Interviewer: The target is an NYN domain-containing protein from Eubacteriales.

Target sequence: MKTAILVDGGFYTRRAQKVFGDISAKDRATELVNYCKRHLNSHGENNDLYRIFYYDCPPTSKRIYHPFLQKQVEQIILISGDSDFVSAAKLARREGIDFILDPLGAPIKPDLFEHIDGLRTCDKAYTQNVTAIHKK

Starting minibinder: MEVDIIEKDGEVELTIRTENMNIFAKIFEDEDGEYYLEELNLTDVKDRELKRDLRRIIRDGLERGEKPEEIFRKFIERVREAQ

Structure prediction before any mutation:
């Protein structure tokens, strides 16, 4: 399945630093690529990477969803925290694109959960400390 | 329909395989005994009503503090009803 991975850079960096500690920016980028590979190979699946999109400021649905993706990918994996991405999830569904959320152990708003096709975090270190999909 | 439940390392994993669907869910129990959804894959579920119902079973069960066994029993029953 052709897959785009969309990364909220600030969110990823803060979560990774909190869980794994400080490392150089180069080593953090290498770890992110390895983490994205784990997503692509989850449960024996071998998904084809279209592209990793890295956003250095907090994304919104409008900034993260690009209309050209409907021609290029069948699946979107969003690595981001508790932000309102309901519109992005709805747009992906309308275009026949699977929408997978990876909140790296952060809570998920119930309204967003109603529209995702999957939830996956590919390292237990993120989920062992606290995760609730419906925490208020 | 094939159903597998695996308990390991504080996790309960559910796999359901039908002729046209492969469904996966994993619930984690933390140190305080609280349950969290760690993983969910409903991408093979093309029936929008079934997918909505399955999300609702998980959400409602976790909010009420139901054990993973009870949540997954309801989950399995709902998939079976759709067969």

Designer: All structures and outcomes here are computed predictions, not laboratory measurements.

Interviewer: What does the binder replacement Arg48Glu do?

Designer: Arg48, in the binder's first helix, lies against the target's Arg93, positive beside positive. The replacement is computed to be favorable. Glu48 forms a salt bridge with Arg93, probably turning repulsion into attraction, although the binder's Lys51 now sits near that arginine. This variant becomes the parent sequence.

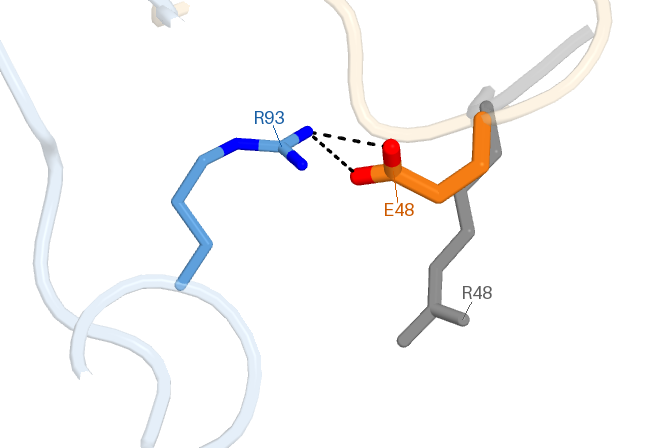
Arg48Glu beside target Arg93, with the old side chain gray, the new one orange and the target blue. Each close-up shows one of several predicted models, with close polar atoms joined by dashes; the text goes by what most predictions agree on, which may be fewer bonds.

Interviewer: And Asp32Glu?

Designer: Asp32 occupies a binder loop without lasting target contact. Predicted affinity is essentially unchanged. Glutamate finds no partner either, so the parent sequence stays.

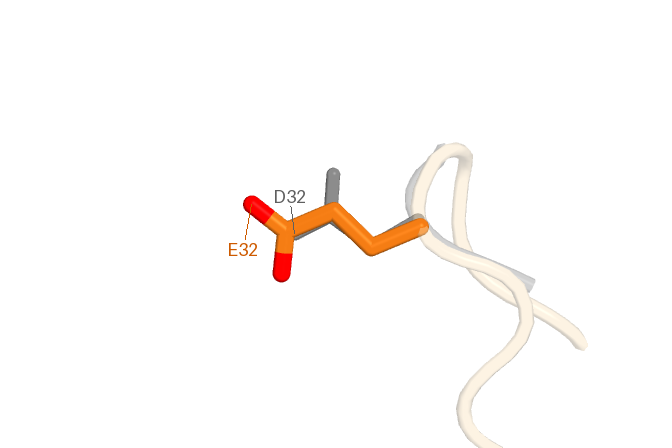
Asp32Glu, with no target residue near enough to draw.

Interviewer: What about Arg52Asp?

Designer: Arg52, on the binder helix, has no persistent target partner. This replacement is expected to reduce affinity and is dropped. Asp52 has no partner either, and the binder's Glu38 even gains a hydrogen bond to target Thr127, so the contacts do not explain the loss.

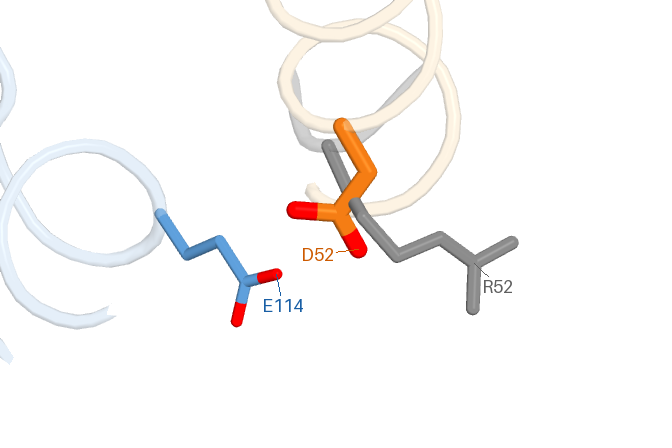
Arg52Asp with target Glu114.

Interviewer: How does Glu48Lys fare?

Designer: Glu48 holds the salt bridge to target Arg93. Lysine is computed to be unfavorable, so glutamate stays. Lys48 makes no stable target contact, which supports the idea that this site prefers a negative charge.

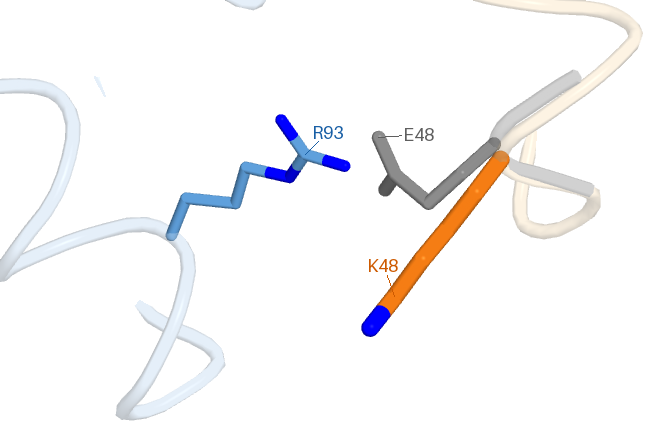
Glu48Lys with target Arg93.

Interviewer: What happens with Asn41Asp?

Designer: Asn41, in the binder's fourth strand, only grazes target Asp117 and Gly118. The replacement is computed to be neutral and is not kept. Aspartate is just as loosely engaged, perhaps too loosely for its charge to matter.

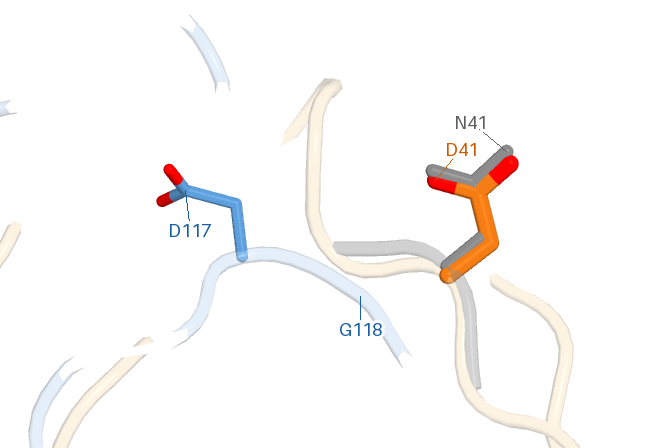
Asn41Asp with target Asp117 and Gly118.

Interviewer: And Lys51Gln, in the helix?

Designer: Lys51 forms a salt bridge with target Asp117 but lies near the target's positive Arg93. Expected affinity holds level, and lysine remains. Gln51 hydrogen-bonds to both residues, so the new bonds and relief from repulsion may offset the lost salt bridge.

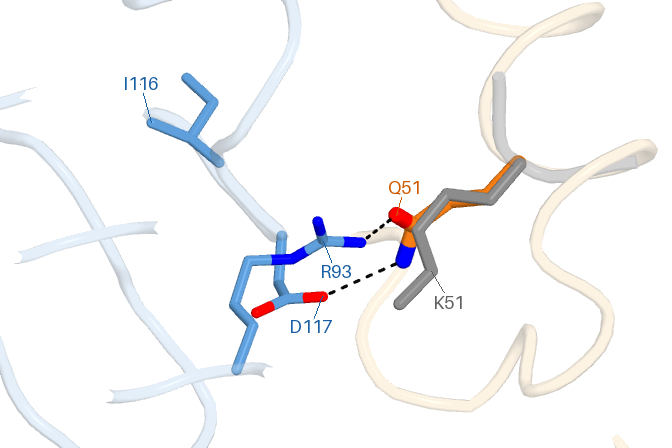
Lys51Gln with target Arg93, Ile116 and Asp117.

Interviewer: What does Leu42Arg do?

Designer: Leu42, in the loop after the fourth strand, shares a backbone hydrogen bond with target Asp117. Arginine is expected to reduce affinity sharply and is discarded. The binder can no longer be placed reliably on the target, so there are no new contacts to interpret.

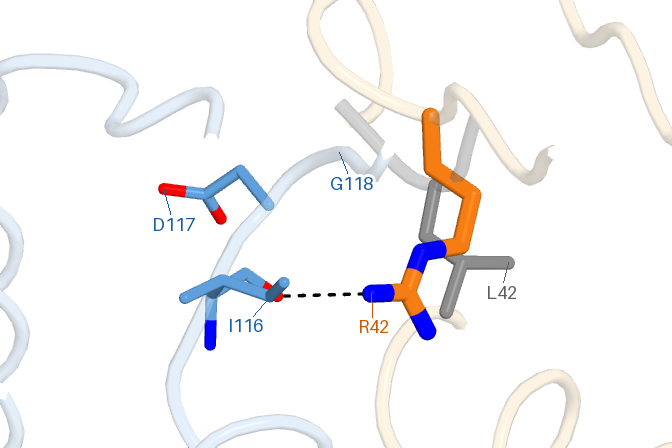
Leu42Arg with target Ile116, Asp117 and Gly118.

Interviewer: And Leu42His, at the same position?

Designer: Leucine again starts with its backbone bond to target Asp117. Histidine is computed to be strongly unfavorable, so leucine stays. The binding arrangement is again uncertain. Since both polar replacements could still offer a backbone bond, leucine's hydrophobic side chain may be what holds this segment in position.

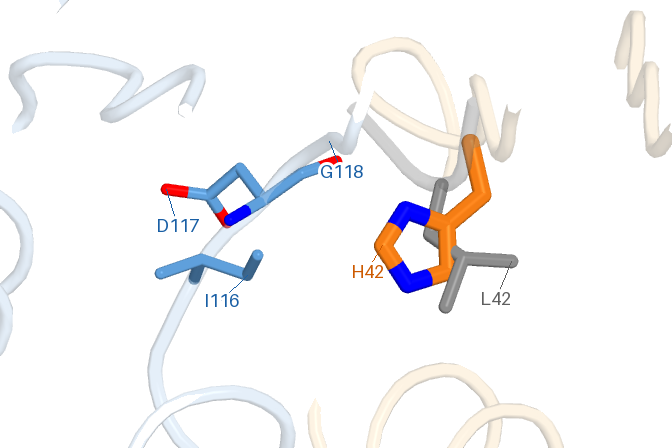
Leu42His with target Ile116, Asp117 and Gly118.

Interviewer: How about Glu38Asp?

Designer: In the parent sequence, this fourth-strand glutamate forms a salt bridge with target Lys124. Little change in affinity is expected, and Glu38 is retained. The shorter aspartate loses the bridge and merely brushes target Leu119 and Thr127, suggesting that the bridge contributes little.

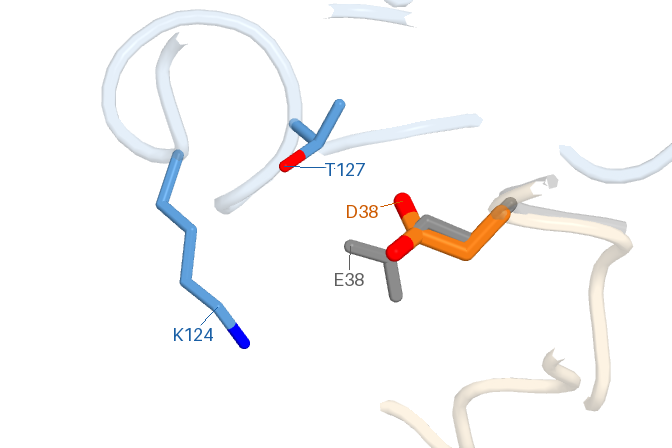
Glu38Asp with target Lys124 and Thr127.

Interviewer: What of Leu40His, along that strand?

Designer: Leu40 rests against target Phe113 and pairs its backbone with that of target Leu119. A large reduction in affinity is expected, and the variant is set aside. No dependable model of the complex emerges. A polar ring probably suits this hydrophobic contact poorly and may unsettle the strand pairing.

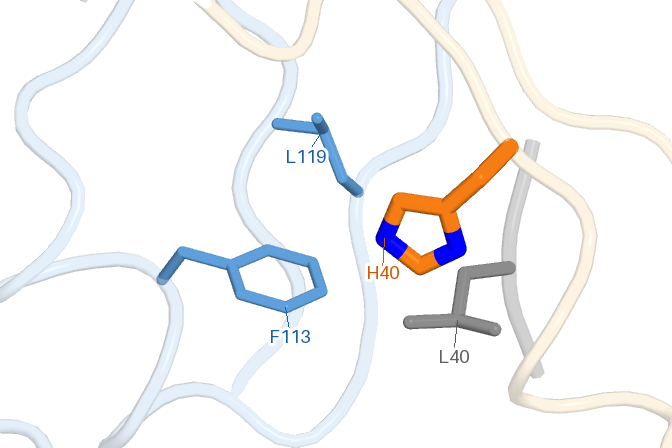
Leu40His with target Phe113 and Leu119.

Interviewer: And Phe28Pro?

Designer: Phe28, in a binder loop, makes only glancing contact with target Thr127. Proline is expected to enhance affinity and joins Glu48 in the parent sequence. It just skims target Lys124, but the binder's Asp30 gains hydrogen bonds to target Thr131, and binder Glu31 gains a backbone bond with target Gln128. Proline restricts the backbone, so it may help by positioning its neighbors.

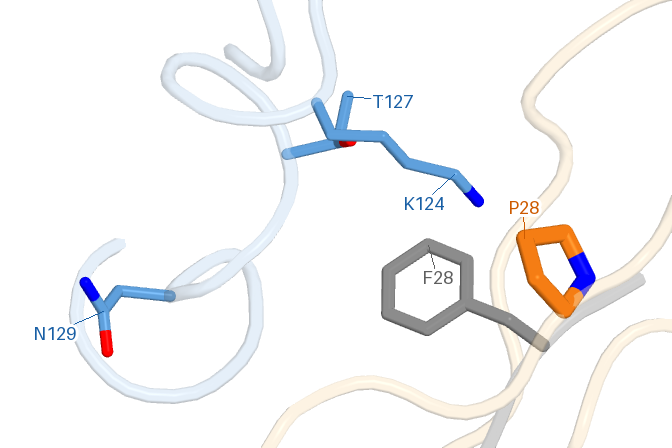
Phe28Pro with target Lys124, Thr127 and Asn129.

Interviewer: What does Glu48His do in this background?

Designer: Glu48 still pairs with target Arg93. The variant is computed to be unfavorable and is dropped. His48 leans against the arginine without a salt bridge. Although other contacts shift, including a new bridge from binder Arg56 to target Glu114, the missing negative charge is the likeliest cause.

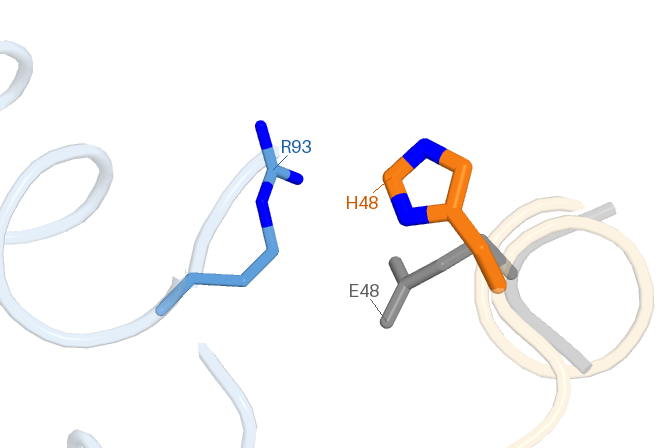
Glu48His with target Arg93.

Interviewer: How does Arg59Trp fare?

Designer: Arg59, farther along the binder helix, forms a salt bridge with target Glu114. Tryptophan is computed to be favorable and enters the parent sequence. Its ring nestles against target Ile108, Pro110, Phe113 and Ile133, and covering this hydrophobic patch plausibly outweighs the lost bridge. Meanwhile, binder Asp30 trades its hydrogen bonds with target Thr131 for contact with target Val130.

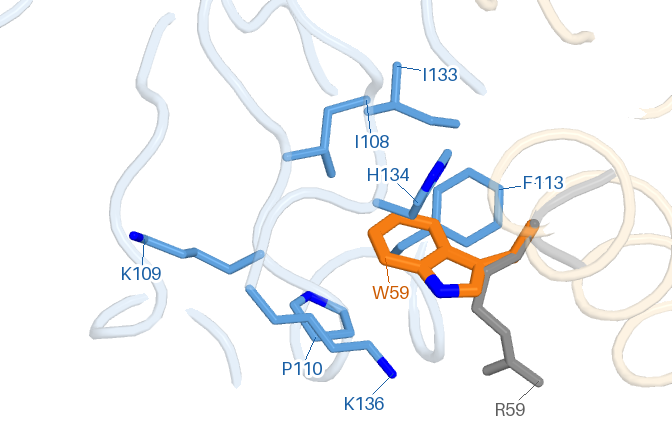
Arg59Trp with target residues including Ile108, Pro110, Phe113 and Ile133.

Interviewer: And Asp30Leu?

Designer: This loop aspartate touches target Asn129 and Val130, hydrogen-bonding to the latter's backbone. Computed affinity hardly moves, so Asp30 stays. Leucine keeps contact with Val130, while binder Glu31 lets go of target Gln128 and binder Tyr36 reaches target Gly105 and Ile133. The gains and losses may cancel.

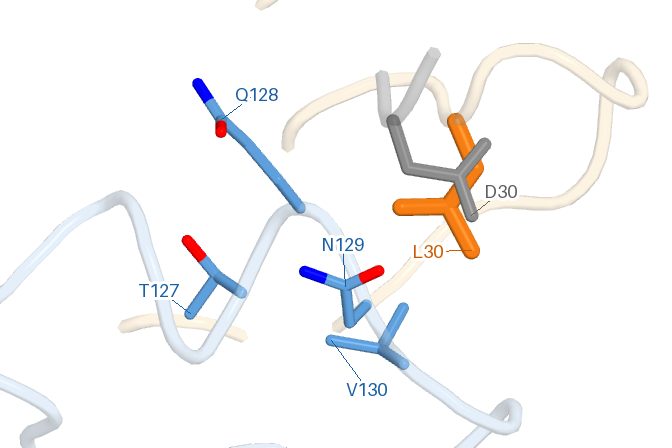
Asp30Leu with target Thr127, Gln128, Asn129 and Val130.

Interviewer: What about Ile58Thr?

Designer: Ile58, in the binder helix, scarcely reaches target Phe113. The replacement is computed to be neutral and is not adopted. Threonine settles against that ring, while binder Asp30 loses its packing against target Val130, apparently leaving no net gain.

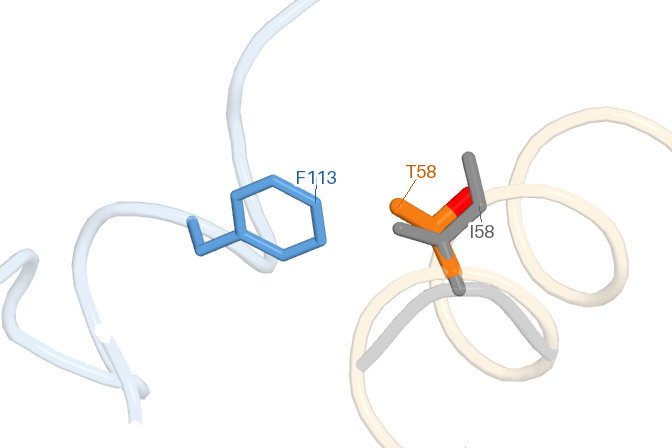
Ile58Thr with target Phe113.

Interviewer: What happens with Lys51Ser?

Designer: Lys51 still bridges to target Asp117, close to target Arg93. Serine is expected to reduce affinity, so lysine stays. Ser51 only grazes Arg93, and the backbone bond between binder Glu38 and target Thr121 disappears, as does contact between binder Leu37 and target Leu119. Because glutamine is tolerated in an earlier parent sequence, reaching Asp117 seems to matter more than carrying a charge.

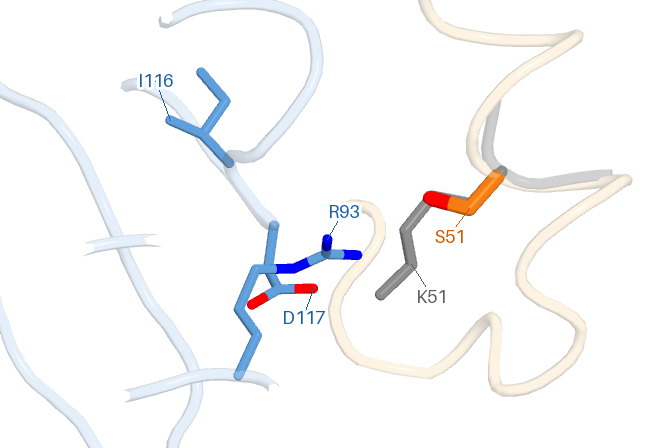
Lys51Ser with target Arg93, Ile116 and Asp117.

Interviewer: And Thr43Ser?

Designer: Thr43, in a binder loop, contacts target Asp98 and Asp117, with a backbone bond to the latter. No real change in affinity is expected, and threonine remains. Serine preserves that bond and hydrogen-bonds to Asp98, so the methyl group appears dispensable.

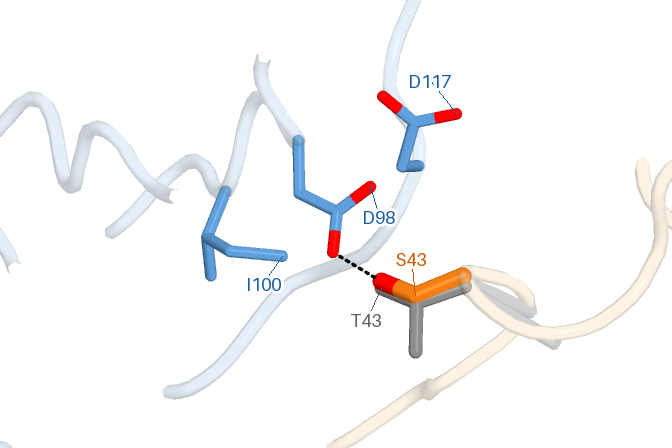
Thr43Ser with target Asp98, Ile100 and Asp117.

Interviewer: How about Tyr36Val?

Designer: This loop tyrosine lies against target Thr127 and Val130 and hydrogen-bonds to the threonine. The variant is computed to be on a par with the parent sequence, which stands. Valine retains only the packing against Thr127, suggesting that the ring and hydroxyl add little.

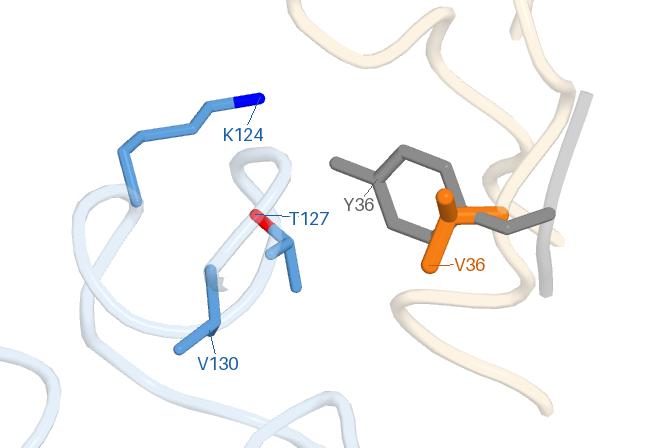
Tyr36Val with target Lys124, Thr127 and Val130.

Interviewer: What does Leu62Arg do?

Designer: Leu62, in the binder helix, touches target Ile133, and its backbone hydrogen-bonds to target His134. Expected affinity is about the same, and leucine is kept. Arginine has no lasting target contact, while binder Ile58 closes against target Phe113. The lost contacts may be minor or compensated.

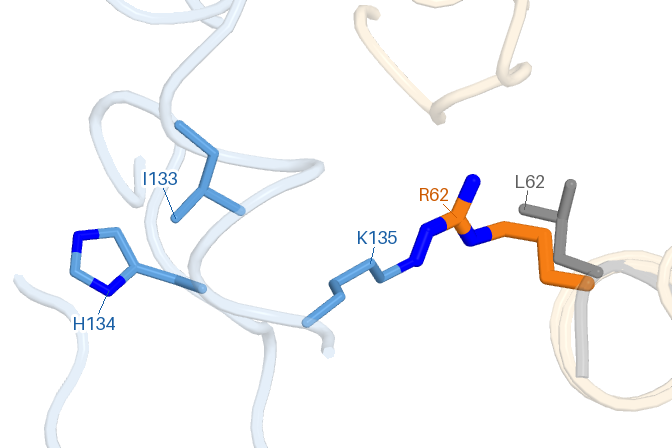
Leu62Arg with target Ile133, His134 and Lys135.

Interviewer: Which design comes out best overall?

Designer: The one carrying Phe28Pro/Arg48Glu/Arg59Trp, which is computed to be far more favorable than the starting minibinder.

Final sequence: MEVDIIEKDGEVELTIRTENMNIFAKIPEDEDGEYYLEELNLTDVKDEELKRDLRRIIWDGLERGEKPEEIFRKFIERVREAQ

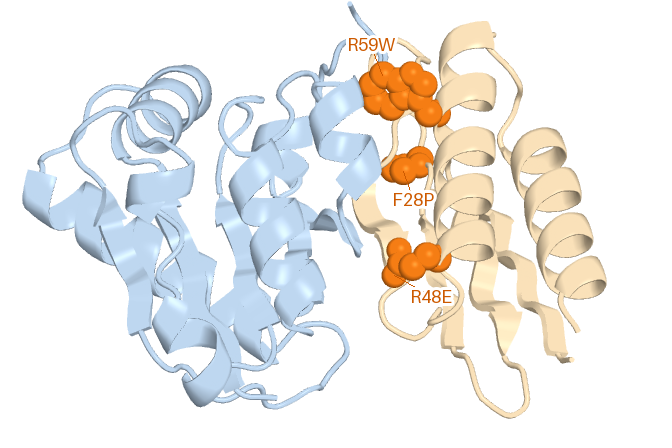
The final complex, with the target pale blue, the binder pale orange and the Phe28Pro/Arg48Glu/Arg59Trp side chains as orange spheres.

Interviewer: So what does this target want from a binder?

Designer: The predictions favor a binder strand and adjoining loop that pair with the backbone of target Asp117, Leu119 and Thr121, with leucine at binder positions 40 and 42. On the binder helix, they favor an acid at 48 facing target Arg93, a long polar side chain at 51 reaching target Asp117, and tryptophan at 59 covering the hydrophobic patch around target Phe113. Proline is preferred at binder position 28, possibly for shaping its loop. The binder's Glu39 and Arg55 also engage the target in the models, but no variant tests them.

Above all, the predictions argue against histidine at binder position 40 and histidine or arginine at 42. They also disfavor losing the acid at 48, shortening 51 to serine and placing aspartate at 52. Binder positions 30, 32, 36, 38, 41, 43, 58 and 62 each tolerate the replacement tried, without a predicted gain.